Substitutions in an antibody Fv designed against a ribonuclease P protein

The target is the ribonuclease P protein component from Nesterenkonia.

Target sequence (residues written without a prefix): MLPRDHRLTASRDFGAVMRRGARAGGSAVVVTVLFRQTEPDTERDAEPAPWRGGLIVSKAVGNAVVRHRTQRRLRHILAELMAEPGLIPEGVGVDVVVRALQQVPETSHEELLGEVRSGIRRAVKKARRHLERTDA

Starting Fv (heavy chain H: and light chain L:, each numbered sequentially): VH: EVQLQQSGAELVRAGSSVKMSCKASGYNFEVSTINWVKQRPGQGLEWIGYIQIFFDNIKYNEKFKGKTTLTVDKSSSTAYMQLRSLTSEDSAVYFCARFTPYSTTGDGYYWGQGTTLTVSS VL: DIQMTQTTSSLSASLGDRVTISCRASQDINKYLNWYQQKPDGTVKLLIYYASKLGSGVPSRFSGSGSGTDYSLTISNLEQEDIATYFCQQVYSLPFTFGGGTKLEIK

The two are predicted to dock like this:
């Protein structure tokens, strides 16, 4: 599991990402991103968690053994990428959901990492445009 | 390596305007926030404002709100600060600085070398 | 506005000494405090962010501590290159205000 501070734990928050988030798909994963409102001039916790993540790994990926392995692989990749400098916008909270597609068990680590990185980057860009449309 | 390269020293007349630049390299400019800071001898440092580039979110210190305009050009990775209606009190060194309040590393905090502005009467 | 106070404006110490520079905020800033070093040539560098986290490439002889309204920067084993002015800055609430600075000289 992701660390407690980096998990989408409330069904309300998970549902908000899936309903209002911006989606970017690839051959192995679909990444969905939603921005939270965070401003430097508001009261904040001592060490805020700038991102929260969730995974969707369905039976289309494989049996229980394959699904648990897929969850471990994506959890590790997501934690690494969300800590990568310059990938997400600074000064804002980010909620991200990664959905595994059936190709993940046959996808190498390097390919899967690249797919998730590309998905995050594209979903972040799309999420910016969603904010503009919603505000109009 | 991360760099913020500021434009050269300026000597300008009172009442005019000046626009100075801050060119970023070595990181993803679009996801960052650029701050501007004024330093006069004996006055210490004053925060002028920032632009959070990805969201086009600009915040000013109220003291400078009528004096300054902050802009960016994403294609050239360059931030700009325009000062208008210059007086001798605007004579200072002006810094740009990358600022990251949620940084998990120290890589989010870099300062330019400063631009010296001298306002003559 | 949150006022940041560095009561010591200048400080003299010997090579190898351990010095502590204090910074006080007029209200709780929840560790959203940075320390900067300005060299005599005017260049500025981040030393400490979030009260205690070491900036990239900063020697481990620099450390920061504090919470609430009271913060400090500690420099152990002073070296000649540590001749500089040290500023604190709160980044909790707009406008992001600085302390008045502490100039460090080596006797």
């Amino acid at each position: 599991m992701l660390p407690r501070d980096h998990r989408l734990t409330a069904s309300r928050d998970f549902g908000a990402v899936m309903r209002r988030g911006a989606r970017a798909g690839g051959s192995a994963v679909v990444v969905t991103v939603l921005f939270r409102q965070t401003e430097p001039d508001t009261e904040r916790d001592a060490e805020p968690a700038p991102w929260r993540g969730g995974l969707i790994v369905s039976k289309a990926v494989g049996n229980a053994v394959v699904r648990h392995r897929t969850q471990r692989r994506l959890r590790h990749i997501l934690a690494e990428l969300m800590a990568e400098p310059g990938l997400i916008p600074e000064g804002v909270g980010v909620d991200v959901v990664v959905r595994a597609l059936q190709q993940v068990p046959e996808t190498s680590h390097e390919e899967l990492l690249g797919e998730v990185r590309s998905g995050i980057r594209r979903a972040v860009k799309k999420a910016r445009r969603h904010l503009e449309r919603t505000d109009a | 390596e991360v760099q913020l390269q500021q434009s050269g020293a300026e000597l300008v007349r009172a009442g005019s305007s000046v626009k100075m630049s801050c060119k970023a390299s070595g990181y993803n400019f679009e996801v960052s926030t650029i701050n501007w800071v004024k330093q006069r001898p004996g006055q210490g440092l004053e925060w002028i404002g920032y632009i959070q580039i990805f969201f086009d979110n600009i915040k000013y210190n109220e003291k400078f709100k009528g004096k300054t305009t902050l802009t960016v050009d994403k294609s050239s990775s360059t931030a700009y600060m325009q000062l208008r209606s210059l007086t001798s009190e605007d004579s200072a060194v002006y810094f740009c600085a990358r600022f990251t309040p949620y940084s998990t590393t120290g890589d989010g905090y870099y300062w330019g070398q400063g631009t010296t502005l001298t306002v003559s009467s | 506005d949150i006022q940041m106070t560095q009561t010591t404006s200048s400080l003299s110490a010997s090579l190898g000494d351990r010095v502590t520079i204090s910074c006080r905020a007029s209200q709780d800033i929840n560790k959203y405090l940075n320390w900067y070093q300005q060299k005599p040539d005017g260049t500025v560098k981040l030393l400490i962010y979030y009260a205690s986290k070491l900036g990239s490439g900063v020697p481990s002889r620099f450390s920061g501590s504090g919470s609430g309204t009271d913060y400090s920067l500690t420099i152990s084993n002073l070296e000649q290159e540590d001749i500089a002015t040290y500023f604190c800055q709160q980044v909790y609430s707009l406008p992001f205000t600085f302390g008045g600075g502490t100039k460090l000289e080596i006797k």

All structures and binding outcomes described here are computational predictions, and none has been measured.

Design 1. H:Phe55→Tyr, in CDR-H2, is expected to reduce affinity relative to the starting Fv. The phenylalanine rests against Phe35, Pro89, Val92, Arg128 and Leu131, a largely nonpolar patch of the target. The tyrosine variant cannot be placed reliably, so its contacts are unknown. Tyrosine adds only a hydroxyl, which suggests that the patch offers little room or no partner for a polar group at the ring's tip.

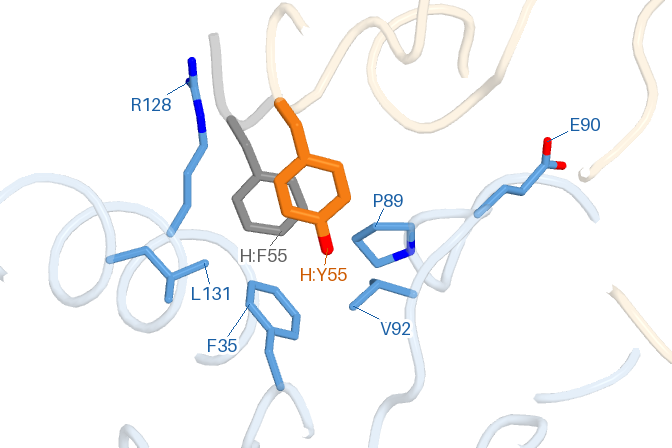
H:Phe55→Tyr near Phe35, Pro89, Val92, Arg128 and Leu131, with the old side chain in gray, the new one in orange and target residues in blue. The close-ups each come from a single predicted structure, whose polar contacts are dashed; the text counts only contacts that most of the models share.

Design 2. With L:Tyr50→Val in CDR-L2, affinity is expected to fall. The tyrosine lies against Ala46 and Glu47, in a long acidic loop of the target, and hydrogen-bonds to the Glu47 backbone. The variant's binding mode is uncertain, but valine is shorter and has no hydroxyl, so it probably keeps neither interaction.

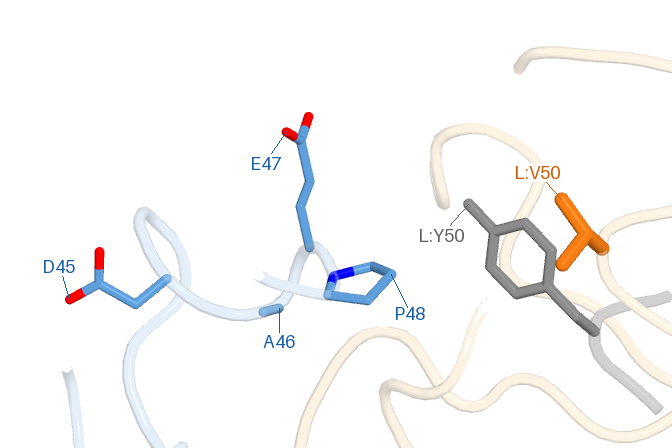
L:Tyr50→Val beside Asp45, Ala46, Glu47 and Pro48.

Design 3. H:Phe54→Val, in CDR-H2, is expected to reduce affinity sharply. The ring contacts Pro89 and the helix residues Val124 and Arg128, while the residue's backbone hydrogen-bonds to Arg128. No dependable arrangement emerges with valine. Since both side chains are nonpolar, the likely problem is that valine is too small to span the gap between loop and helix.

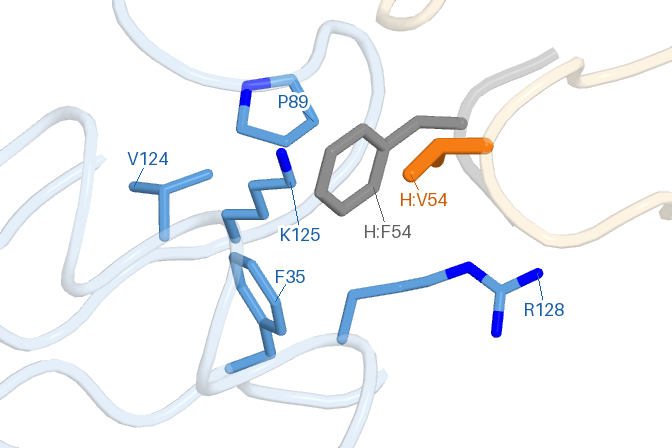
H:Phe54→Val, laid onto the earlier design's pose, with Pro89, Val124 and Arg128.

Design 4. The CDR-L3 substitution L:Phe96→Ile lowers the expected affinity. The phenylalanine sits against Pro40, and aromatic faces pair well with proline rings. A branched isoleucine may cover the proline less well, although the modelled complex is too uncertain to confirm this.

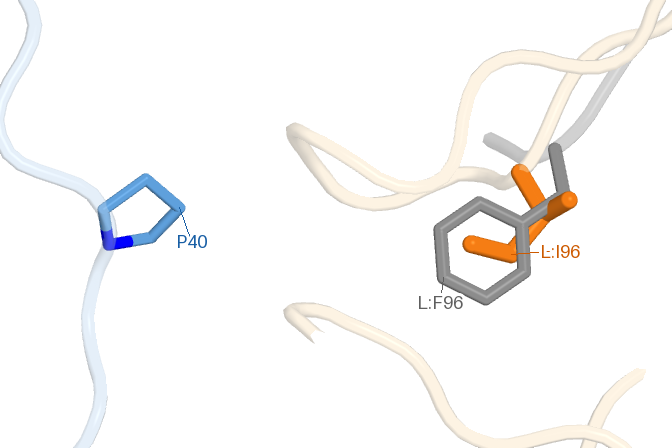
L:Phe96→Ile next to Pro40.

Design 5. For L:Asn30→Tyr, in CDR-L1, the prediction is reduced affinity. The asparagine hydrogen-bonds to the backbone of Arg44, whereas the tyrosine variant settles into no clear position on the target. Either losing that bond or crowding the loop with a large ring could be responsible.

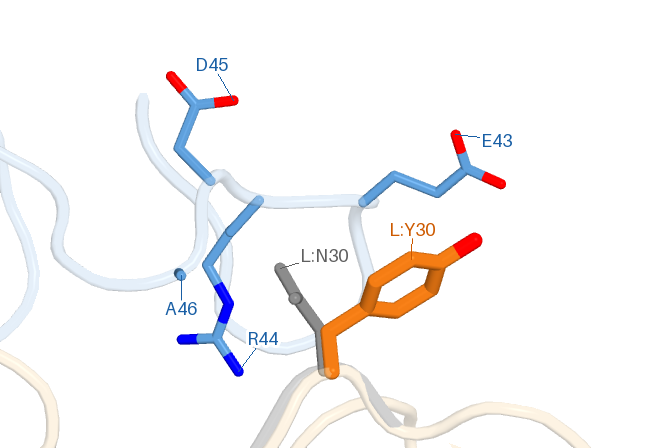
L:Asn30→Tyr, laid onto the earlier design's pose, with Glu43, Arg44, Asp45 and Ala46.

Design 6. H:Phe54→Trp is expected to reduce affinity, though less than valine does. The phenylalanine's contacts with Pro89, Val124 and Arg128 again give way to an unresolved interface. The milder penalty suggests that an aromatic face is useful here, but that the larger indole fits less well than a phenyl ring.

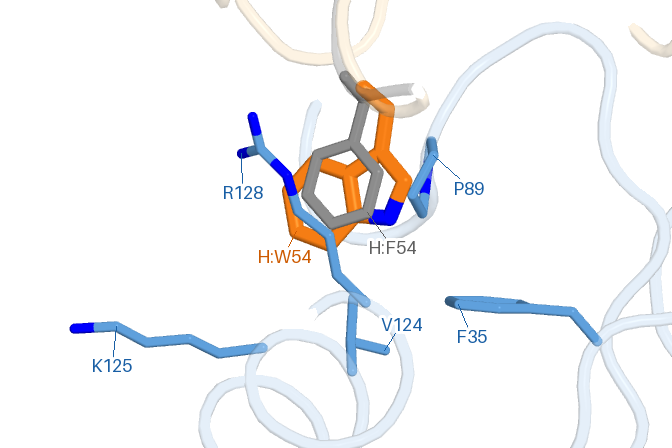
H:Phe54→Trp among Phe35, Pro89, Val124, Lys125 and Arg128.

Design 7. H:Tyr102→Glu, in CDR-H3, brings a large drop in expected affinity. The tyrosine touches Thr38, Pro48 and Gly91, and the glutamate variant yields no trustworthy contacts. The substitution removes a ring and puts negative charge near Glu90 and a loop already carrying Glu39, Asp41, Glu43, Asp45 and Glu47, so repulsion is a plausible cause. The starting Fv is still the running best.

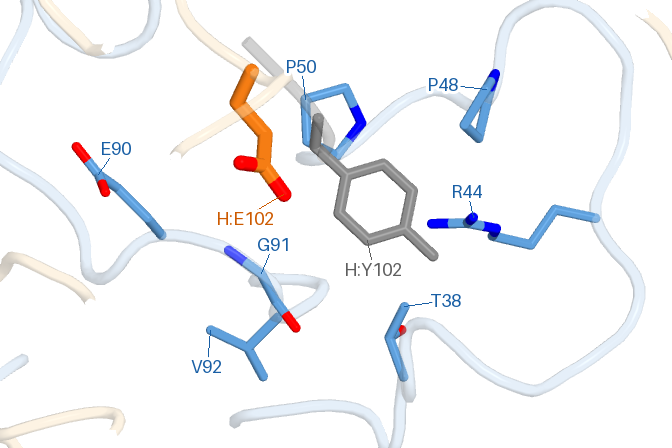
H:Tyr102→Glu, laid onto the earlier design's pose, with Thr38, Arg44, Pro48, Glu90 and Gly91.

Design 8. L:Ser93→Arg, in CDR-L3, is expected to enhance affinity. The serine only grazes Pro40 and Asp41, whereas the arginine forms a salt bridge with Glu43. Neighbouring L:Leu94 loses its contact with Asp41, but a long, positive side chain reaching into the acidic loop appears to outweigh that loss. This design becomes the running best, and L:Arg93 is carried forward.

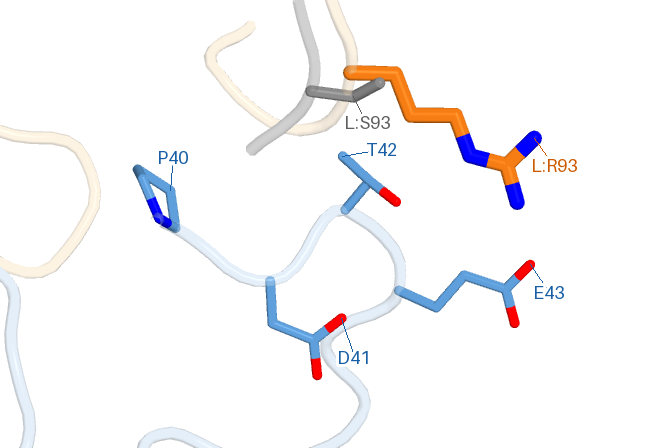
L:Ser93→Arg alongside Pro40, Asp41, Thr42 and Glu43.

Design 9. Added to the new running best, H:Phe54→Arg is expected to reduce affinity greatly. Here the phenylalanine contacts Phe35 as well as Pro89, Val124 and Arg128. The arginine variant has no well-defined binding mode. Positive charge probably suits this site poorly because the surface is mostly nonpolar and bordered by Lys125 and Arg128.

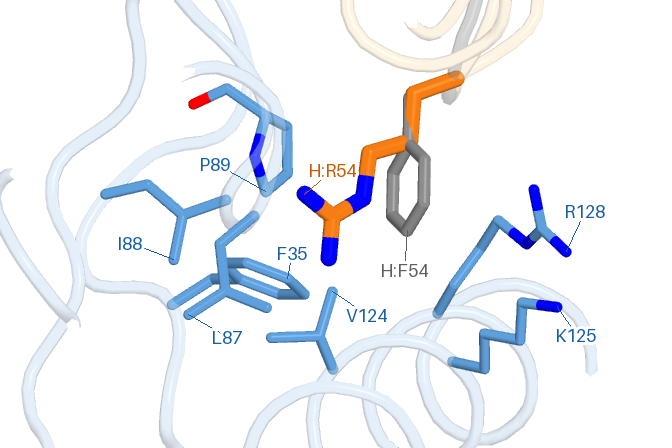
H:Phe54→Arg, laid onto the earlier design's pose, with Phe35, Pro89, Val124, Lys125 and Arg128.

Design 10. H:Phe54→Glu also causes a steep fall in expected affinity. Glutamate could in principle pair with Arg128, but no credible complex is obtained to replace the ring's packing on Phe35, Pro89, Val124 and Arg128. With both charges and valine heavily penalized, and tryptophan less so, the site appears to select for an aromatic ring of phenylalanine's size.

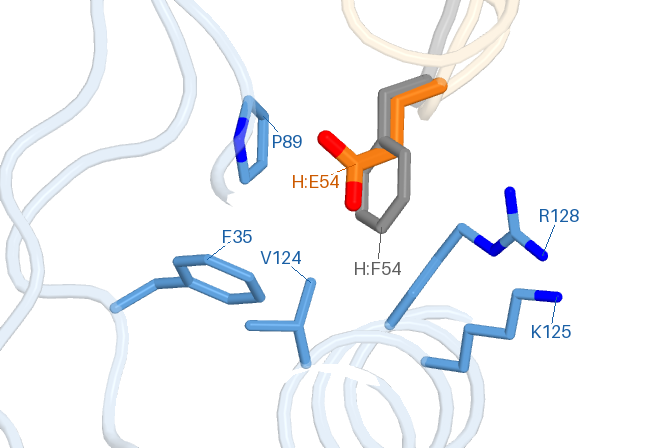
H:Phe54→Glu, laid onto the earlier design's pose, with Phe35, Pro89, Val124, Lys125 and Arg128.

Design 11. H:Phe55→Leu is expected to reduce affinity substantially. In the running best, this ring lies against Phe35, Thr38, Pro89, Val92, Arg128 and Leu131; where leucine would lie is unclear. Leucine keeps the nonpolar character yet carries a larger penalty than tyrosine did in the starting Fv, which implies that the flat aromatic shape matters too.

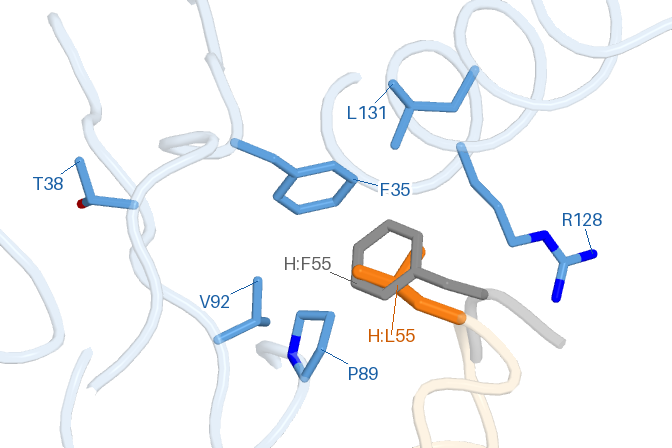
H:Phe55→Leu among Phe35, Thr38, Pro89, Val92, Arg128 and Leu131.

Design 12. With H:Tyr102→Arg, expected affinity rises markedly. The tyrosine, at this stage against Pro40, Pro48 and Gly91, gives way to an arginine that hydrogen-bonds to the backbones of Asp41 and Arg44 and lies along Asp41 and Thr42. Elsewhere, H:Asn57 gains a hydrogen bond to the Thr38 backbone, and L:Phe96 comes to rest on Thr42. Although this arginine makes no salt bridge, its guanidinium group is well suited to backbone carbonyls in a negative environment. The contrast with Design 7 suggests that charge and hydrogen-bond donation matter more here than keeping a ring. H:Arg102 joins L:Arg93 in the running best.

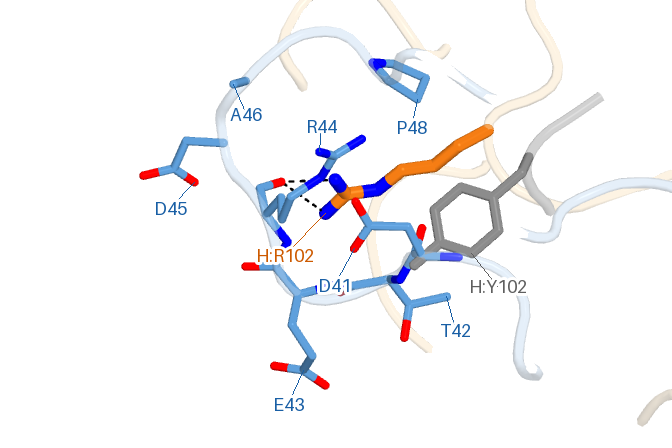
H:Tyr102→Arg with Asp41, Thr42, Glu43, Arg44 and Asp45.

Design 13. L:Asn30→Ser is expected to leave affinity essentially unchanged. By now the asparagine only brushes Asp45, and serine makes no persistent target contact. H:Phe55 also loses its contact with Leu131, at no evident net cost. Position L:30 seems to contribute little in this background, and the earlier tyrosine penalty could reflect either bulk or the hydrogen bond then present. The substitution is not retained.

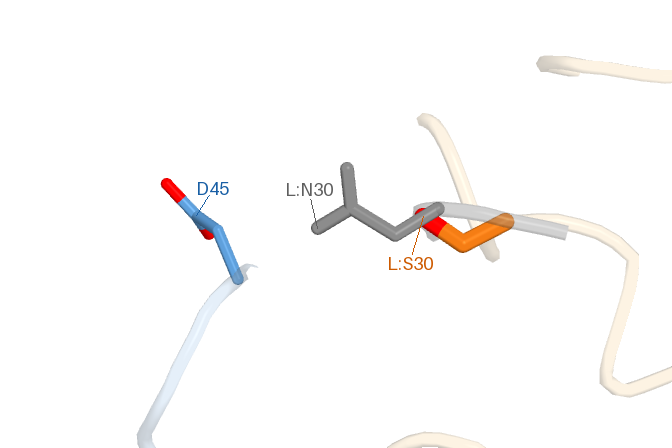
L:Asn30→Ser near Asp45.

Design 14. H:Thr33→Ile, in CDR-H1, is expected to enhance affinity. Threonine has only marginal contact with Glu90, while isoleucine presses against it and hydrogen-bonds to it through its own backbone. H:Gln52 regains a hydrogen bond to the Glu90 backbone, and L:Tyr92 gains one to the Asp45 backbone. The larger nonpolar side chain probably fills space beside Glu90 and steadies the surrounding polar contacts. The substitution is kept.

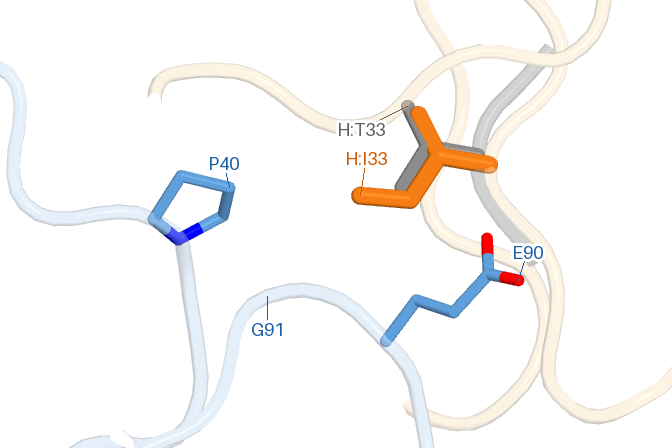
H:Thr33→Ile beside Pro40, Glu90 and Gly91.

Design 14 is the best overall. It combines L:Ser93→Arg, H:Tyr102→Arg and H:Thr33→Ile, has a confidently modelled interface, and is expected to bind much more tightly than the starting Fv.

Final Fv: VH: EVQLQQSGAELVRAGSSVKMSCKASGYNFEVSIINWVKQRPGQGLEWIGYIQIFFDNIKYNEKFKGKTTLTVDKSSSTAYMQLRSLTSEDSAVYFCARFTPRSTTGDGYYWGQGTTLTVSS VL: DIQMTQTTSSLSASLGDRVTISCRASQDINKYLNWYQQKPDGTVKLLIYYASKLGSGVPSRFSGSGSGTDYSLTISNLEQEDIATYFCQQVYRLPFTFGGGTKLEIK

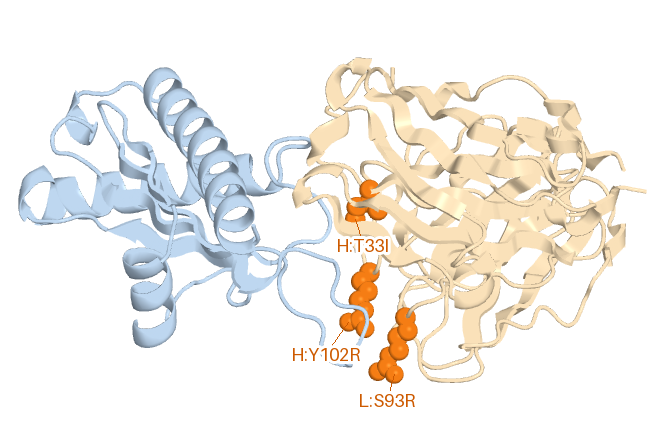
The whole final complex, with the target in pale blue, the binder in pale orange and the side chains that differ from the start as orange spheres.

The predictions favor a binder that matches three regions of this target. On the largely nonpolar patch of Phe35, Pro89, Val92, Val124, Arg128 and Leu131, they favor phenylalanine at both H:54 and H:55. Around Glu90, the preferred design combines a nonpolar H:Ile33 with a salt bridge from H:Arg98 and hydrogen bonds from H:Thr100, H:Gln52 and the H:Val31 backbone; of these positions, only H:33 is varied.

Along the acidic loop from Thr38 to Glu47, the predictions favor long, positive hydrogen-bond donors. H:Arg102 engages the loop's backbone, and L:Arg93 pairs with a carboxylate, that of Asp45 in the final model rather than Glu43. They also favor keeping the aromatic L:Phe96 and L:Tyr50, although the latter is tested only in the starting Fv and is not among the final contacts.

The predictions disfavor charged, smaller or bulkier replacements at H:54, an added hydroxyl or loss of the ring at H:55, negative charge at H:102, and a bulky tyrosine at L:30.